Q: What is the target, and where does the binder sit on it?

A: The target is a cyclin from Paramecium, possibly just one domain of it. The binder, a nanobody, is modelled against a mostly helical surface that mixes charged, polar and hydrophobic side chains.

Q: Here are the sequences, each numbered sequentially, with no antibody numbering scheme.

Target: MQPINQLLLTIAKILEEILQETDPLSLQQASPFHTQRTPSISIENYIQRIAKYAHCNSVCFVFALIYLDKIQEMHQNVVLNSNCIHRFMIVSIMVAIKYYDDEYYKNEYYAKVGGLSLKEINQLEKEFLNMLNYELFIQKEVFEVYEERLKQYEVIEI

Starting nanobody: EVQLLESGGGEVQPGGSLRLSCAASGFTLSRKDMSWYRQAPGKQREWVSTITFGGDTEYAESVKGRFTISRDNAKNTLYLQMSSLRAEDTAVYYCATSWRFASLKGNPSSYNYWGQGTLVTVKP

Folding the sequences together gives this model.
């Protein structure tokens, strides 16, 4: 596993590259995660804020990335863009923490970290789980693929 | 704007060879997993081969040993070298990529960008 700061930077760069491809697409709002306005906080600063306050195992960030890919594969009309990525990030990380970590906070805490109301994060959590058909288990083989690709991505960026 | 343009298809006799190209624009090909798919008339798209952005290659069992995927990063182009062609290789061949971080081989719903396809016909 990469050191946590490098992992967060790598994930942020990956998401930013994805958004460069998806933001120009003329898409209707496709989920409860999409908003009318792009948040002003950068992806990098947002993920760092989550990491600072969530106090979670670093593998949860890898699991979150896997969940986001899985959602887009299962739901072709859901496209990650600047209007939804922040809400997807906080919810995917929260769900990963609650499923894989020994201890975790109540949803109200994660709502504060993510800049959401408790009502909003509860609704988004329900929708997130429904999108995944409540299938949260990630096979070790799949996790290892993502770890290796994160390492390869870091090398290419040099 | 992301675009993929296949070329190099045509008619060939059994046992012959063809080289397919996929010119990419609007993104850096070496930063993505790139795949070839094919679709025979009346059938679903079938995964053929993937080259990962790290350069690892994988092949469907039906083409292993006969097809070689490669890329030229300076030309931003993906290739499929096909040899020992058979009648069952007749299909429209597509290159594909995704805005997802990792695209799963064998599942076409993992891919968001597709070329128009190039037809390969292996004569009986």
């Amino acid at each position: 596993m990469q050191p946590i700061n490098q992992l967060l930077l790598t994930i942020a760069k990956i998401l930013e590259e994805i958004l460069q491809e998806t933001d120009p697409l003329s898409l209707q709002q496709a989920s409860p995660f999409h908003t009318q306005r792009t948040p002003s906080i950068s992806i990098e600063n947002y993920i760092q804020r989550i990491a600072k306050y969530a106090h979670c195992n670093s593998v949860c960030f890898v699991f979150a990335l896997i969940y986001l890919d899985k959602i887009q594969e299962m739901h072709q009309n859901v496209v990650l863009n600047s209007n939804c990525i922040h809400r997807f990030m906080i919810v995917s990380i929260m769900v990963a923490i609650k499923y894989y970590d020994d201890e975790y906070y109540k949803n109200e805490y994660y709502a504060k970290v993510g800049g959401l109301s408790l009502k909003e994060i509860n609704q988004l959590e329900k929708e997130f789980l429904n999108m995944l058909n409540y299938e949260l288990f990630i096979q070790k083989e799949v996790f290892e693929v993502y770890e290796e690709r994160l390492k390869q991505y870091e090398v290419i960026e040099i | 704007e992301v675009q993929l343009l296949e070329s190099g298809g045509g008619e060939v006799q059994p046992g012959g060879s063809l080289r397919l190209s996929c010119a990419a624009s609007g993104f850096t090909l070496s930063r993505k997993d790139m795949s070839w798919y094919r679709q025979a008339p009346g059938k679903q798209r079938e995964w053929v081969s993937t080259i990962t952005f790290g350069g690892d290659t994988e092949y469907a069992e039906s083409v292993k040993g006969r097809f070689t995927i490669s890329r030229d990063n300076a030309k931003n182009t993906l290739y499929l070298q096909m040899s020992s062609l058979r009648a069952e290789d007749t299909a429209v061949y597509y290159c594909a990529t995704s805005w997802r971080f990792a695209s799963l081989k064998g599942n076409p719903s993992s891919y968001n960008y597709w070329g128009q396809g190039t037809l390969v016909t292996v004569k009986p």

What kind of evidence is there?

A: Every structure and outcome here is a computed prediction, and none comes from a measurement.

Q: What happens with R31G, in the binder's CDR1?

A: The predicted effect is strongly negative, so the starting design remains the reference, meaning the best design so far. Binder R31 lies against target E17 and forms salt bridges with E17 and E157. With glycine, the model cannot place the nanobody reliably. Losing the charge pairing is a plausible cause, as is a more flexible loop.

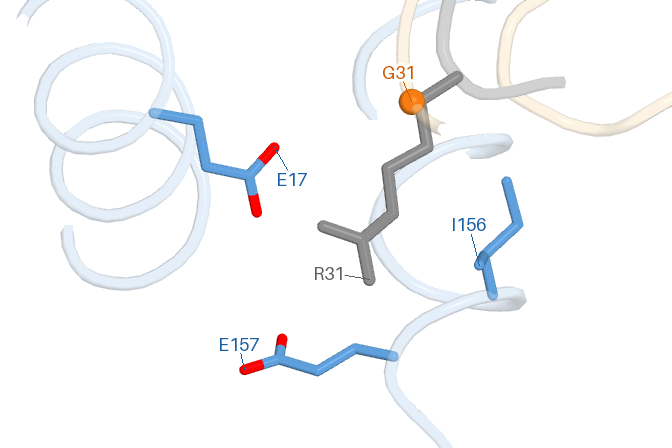
R31G beside target E17, I156 and E157, with the old side chain in gray, the new residue in orange and target residues in blue. Here and below, any dashes link polar atoms that lie close in one sampled model; the text counts only contacts that most of the models share.

Q: How about F53L, in CDR2?

A: The prediction is essentially unchanged, and the reference stays. Binder F53 rests against target R149, Q152, Y153 and I156. Leucine reaches only R149 and Q152, while the backbone of binder G54 gains a hydrogen bond to Q152. That bond may offset the smaller contact surface.

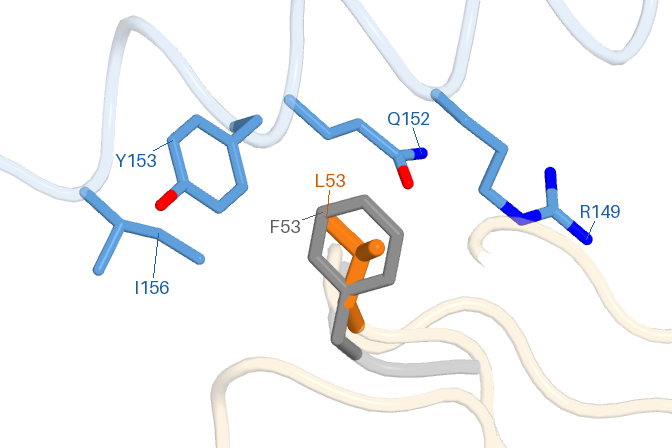
F53L with target R149, Q152, Y153 and I156.

Q: What does W99R do in CDR3?

A: This mutant is predicted to bind better and becomes the reference. Tryptophan contacts target I18, T22, L25 and V79 and hydrogen-bonds to Q72. Of these, arginine keeps T22 and Q72, and it adds a hydrogen bond to the backbone of target Q76.

Next door, binder R100 trades its Q72 contacts and its packing against E73 for salt bridges with target D69 and E73 and a hydrogen bond to Y146. This polar network seems to outweigh the lost hydrophobic contact, so part of the benefit may come through the neighbor.

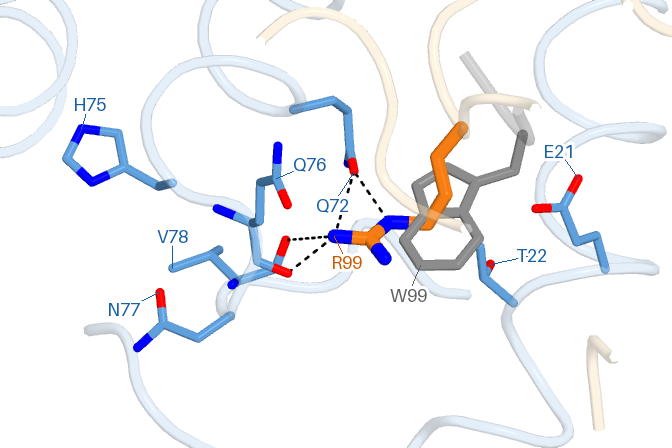
W99R with target E21, T22, Q72, Q76 and V78.

Q: With R99 in place, what about A102V, also in CDR3?

A: The calculation favors it, and the swap is carried forward. Both residues hydrogen-bond through their backbone to target D69 and touch Y146, but valine also reaches R149. Elsewhere, binder F27 and K32 settle against target E21, while hydrogen bonds from binder S109 to target E73 and from binder Y113 to E21 disappear. A modestly larger hydrophobic group probably fills the space beside Y146 and R149 more fully.

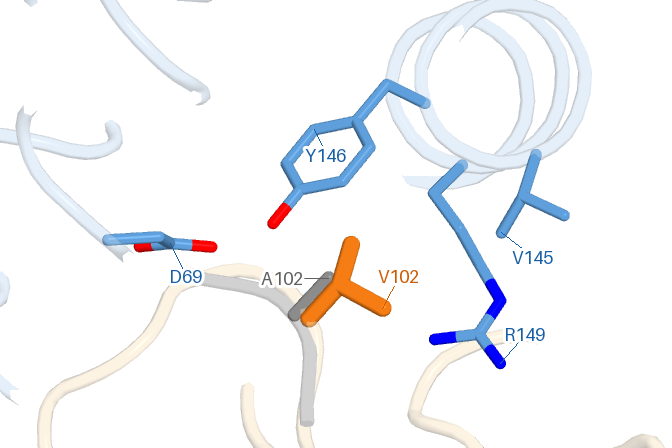
A102V with target D69, V145, Y146 and R149.

Q: How does R100T, in the same loop, compare?

A: It comes out about level and is not kept. Arginine has a salt bridge with target E73 and hydrogen bonds to Y146 and the D69 backbone, whereas threonine retains only the packing against D69. New contacts elsewhere may compensate: binder R99 meets target V79, and binder N112 and Y113 hydrogen-bond to target Q76 and E21, respectively. Some packing by CDR1 and CDR2 is lost, though.

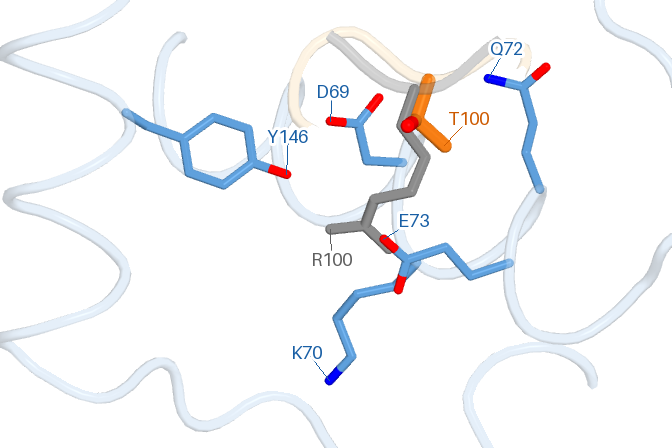
R100T with target D69, K70, Q72, E73 and Y146.

Q: What is the outcome for T52Y, in CDR2?

A: The predicted effect is neutral, so threonine stays. It sits against target R149, which the larger tyrosine only grazes. Binder Y113 gains a hydrogen bond to target E21, while binder K32 and F53 lose their packing against target E21 and Q152, respectively. The added ring apparently finds little to rest on.

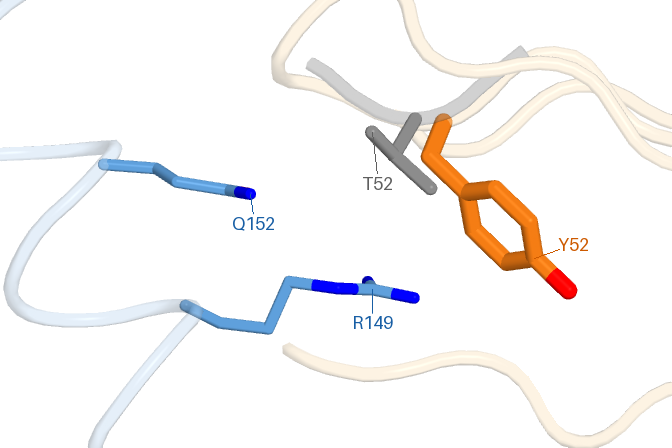
T52Y with target R149 and Q152.

Q: And V102W, back in CDR3?

A: That mutant is predicted to bind far worse, and valine is retained. Tryptophan preserves the backbone bond to target D69 and the contacts with Y146 and R149, and even adds V145. The backbone of binder F101 also gains a bond to R149. However, binder T52 loses R149, binder K32 no longer lies against target E21, and the backbone of binder R99 loses its bond to target Q72. The bulky ring may strain the surrounding fit, though the contacts alone do not explain so large a drop.

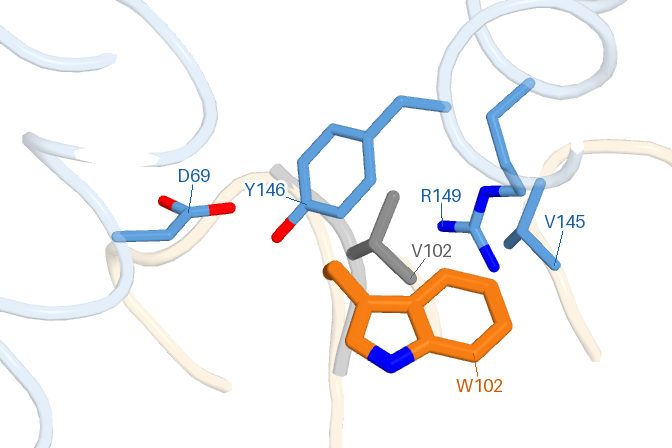
V102W with target D69, V145, Y146 and R149.

Q: What about V102L at the same position?

A: The calculation has no clear preference, so the reference keeps valine. Leucine makes the same contacts with target D69, Y146 and R149. Around it, binder R99 loses hydrogen bonds to target Q72 and Q76, and binder Y113 gains one to target E21. Together, the swaps here suggest a size window, with alanine on the small side, valine and leucine fitting, and tryptophan too large.

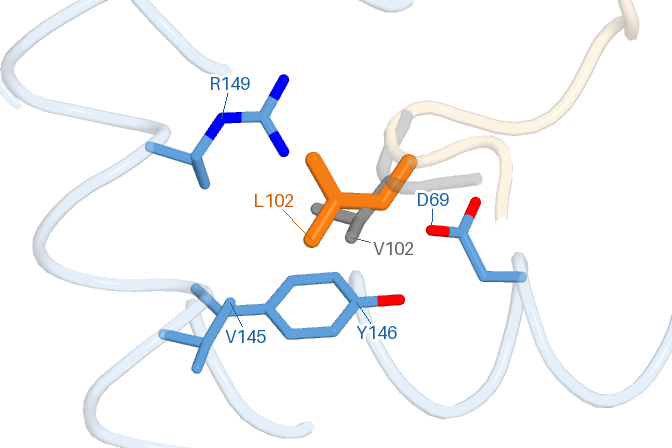
V102L with target D69, V145, Y146 and R149.

Q: Further along CDR3, how does N112H fare?

A: Its predicted effect is positive, and it joins R99 and V102 in the reference. Asparagine only skims target Q72 and Q76. Histidine lies against both and hydrogen-bonds to the Q72 backbone, although binder S110 loses some packing against target E73. The ring plausibly suits these glutamines because it offers a flat surface as well as hydrogen-bonding atoms.

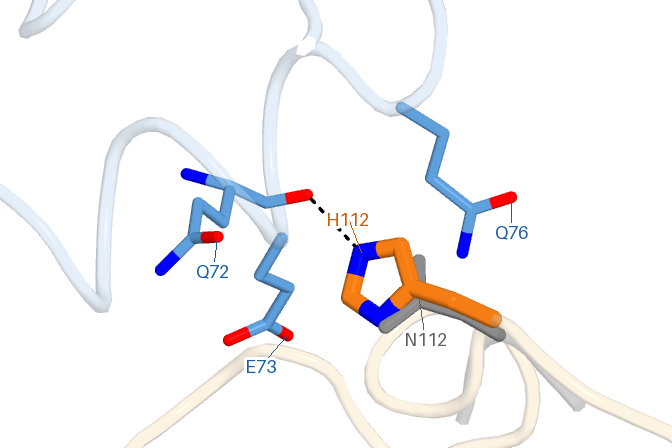
N112H with target Q72, E73 and Q76.

Q: On that reference, what does R100L do?

A: It makes the nanobody less likely to bind, by the model, and is dropped. Leucine touches target D69 and Q72, but cannot reproduce arginine's salt bridges with D69 and E73 or its hydrogen bonds to Y146 and the D69 backbone. Since threonine is tolerated on the earlier reference, lost charge may not be the whole explanation. A purely hydrophobic side chain may suit this acidic patch less than a small polar one does.

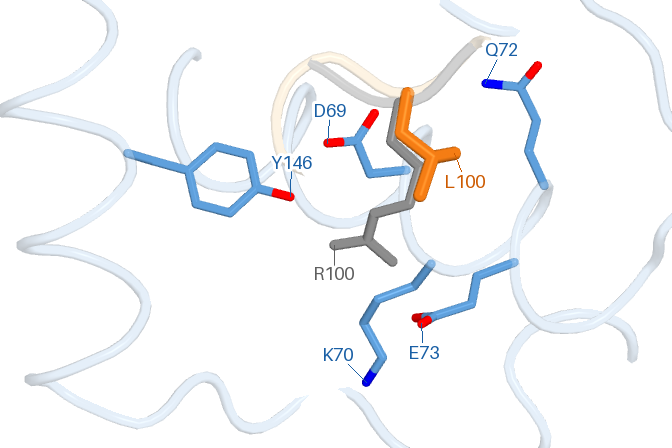
R100L with target D69, K70, Q72, E73 and Y146.

Q: What follows from S109K, in CDR3?

A: There is no appreciable predicted change, and serine stays. Either residue hydrogen-bonds to target Q76 through its backbone, an interaction that needs no particular side chain. Lysine's charge finds no new partner.

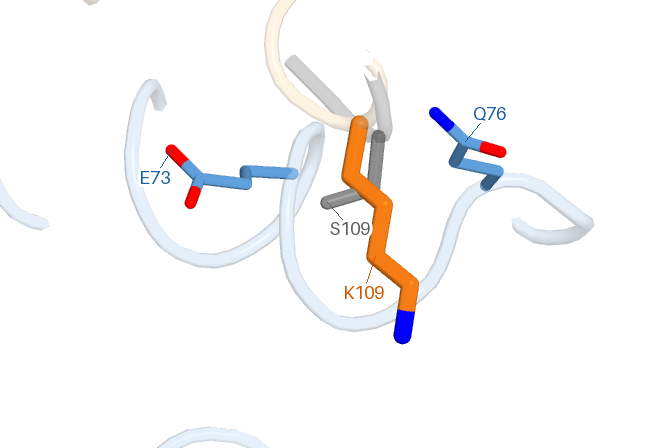
S109K with target E73 and Q76.

Q: How about F101V, in the same loop?

A: This swap is disfavored by the calculation and is left out. Binder F101 nestles among target I14, L65, Y146, R149, L150 and Y153, with a backbone hydrogen bond to D69. Valine keeps that bond and the contacts with I14, L65 and Y146, but gives up packing against R149, L150 and Y153. It gains contact with D69 and a backbone bond to R149, while binder R99 and Y111 lose backbone bonds to the target. Valine is probably too short to fill this largely hydrophobic pocket.

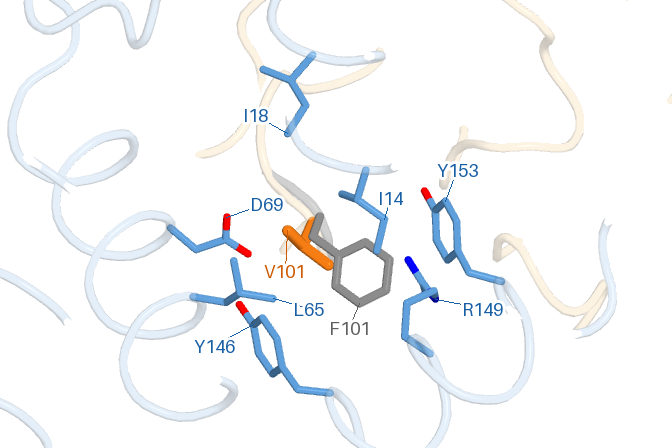
F101V with target I14, L65, D69, Y146, R149 and Y153.

Q: What happens with F53W, in CDR2?

A: The mutant is predicted to bind worse, so phenylalanine remains. Both rings contact target R149, Q152, Y153 and I156, but with tryptophan, binder T52 loses its packing against R149 and binder Y113 against target E21. The larger ring may nudge the nanobody out of its fit, although its own contacts reveal no cause.

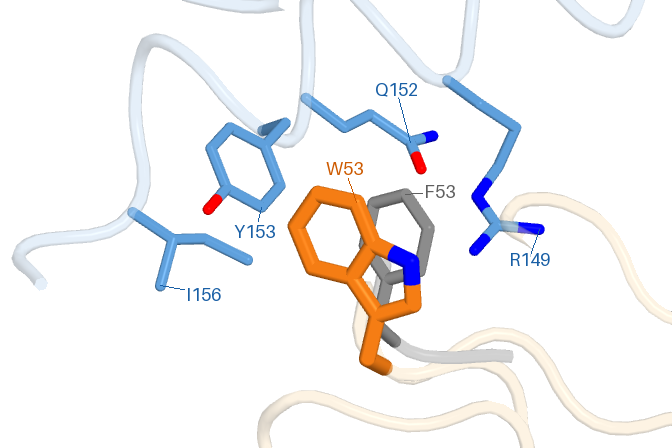
F53W with target R149, Q152, Y153 and I156.

Q: And F53L again, on the present reference?

A: Once more the predicted effect is neutral, and the swap is not adopted. Leucine holds target R149 and Q152 and lets go of Y153 and I156, while binder K32 loses packing against target E21. This time binder G54 gains no bond, which suggests that the contacts from position 53 to Y153 and I156 are simply dispensable.

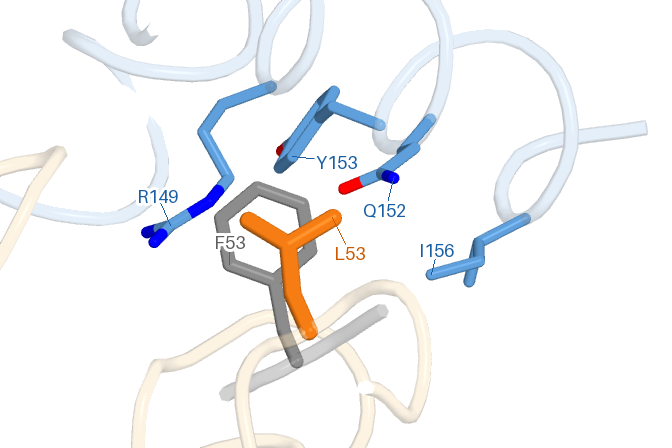
F53L with target R149, Q152, Y153 and I156.

Q: How does S110G, in CDR3, turn out?

A: It is about as likely to bind, by the model, and the reference is unchanged. Serine's hydrogen bond to target E73 disappears, leaving glycine in only faint contact with E73 and Q76. Binder L104 comes to rest against E73, which may make up the difference.

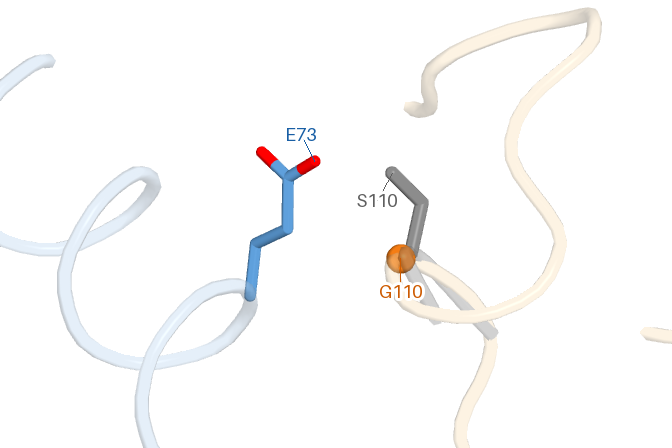
S110G with target E73.

Q: What about S109R, beside it?

A: The calculation puts it level with the reference, so serine is kept. Arginine maintains the backbone bond to target Q76, while binder Y111 loses its own backbone bond to that residue. As with lysine, no salt bridge forms, so being near acidic target E73 appears insufficient to make a positive charge useful.

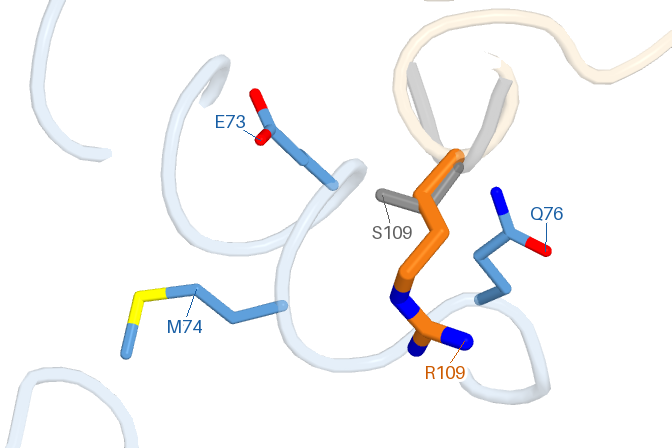
S109R with target E73, M74 and Q76.

Q: Which design is best overall?

A: The one carrying W99R, A102V and N112H, all in CDR3. It is predicted to bind far better than the start, and its interface is modelled with confidence.

Final nanobody: EVQLLESGGGEVQPGGSLRLSCAASGFTLSRKDMSWYRQAPGKQREWVSTITFGGDTEYAESVKGRFTISRDNAKNTLYLQMSSLRAEDTAVYYCATSRRFVSLKGNPSSYHYWGQGTLVTVKP

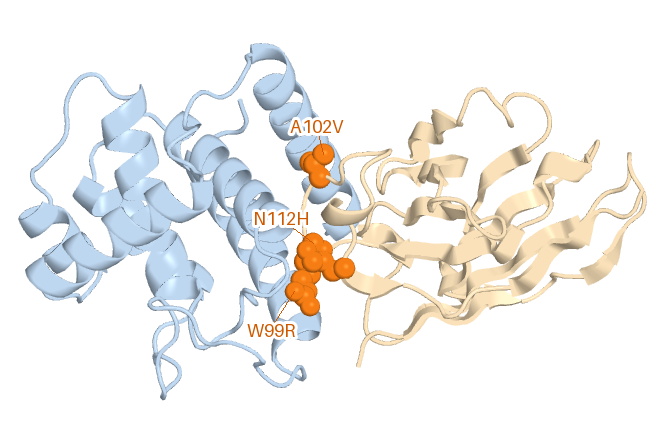
The whole final complex, with the target in pale blue, the binder in pale orange and the side chains that differ from the start as orange spheres.

Q: What does this target want from a binder?

A: The predictions favor a well-fitted hydrophobic center surrounded by polar contacts. At the center, binder F101 fills the pocket around target I14, L65 and L150, and a medium-sized valine or leucine at 102 lies against target Y146 and R149. Around them, arginine at binder 99 and histidine at 112 engage target Q72 and Q76. Binder R100 pairs with target D69 and E73, though threonine is tolerated there.

Outside CDR3, the predictions favor keeping binder R31 against target E17, and phenylalanine or leucine at binder 53. Binder K32 and D33 form salt bridges with target E21 and R149, respectively, but no swap tests them. The swaps at binder 52, 109 and 110 make little difference. The binder residues to avoid, by the model, are above all glycine at 31 and tryptophan at 102, followed by tryptophan at 53, leucine at 100 and valine at 101.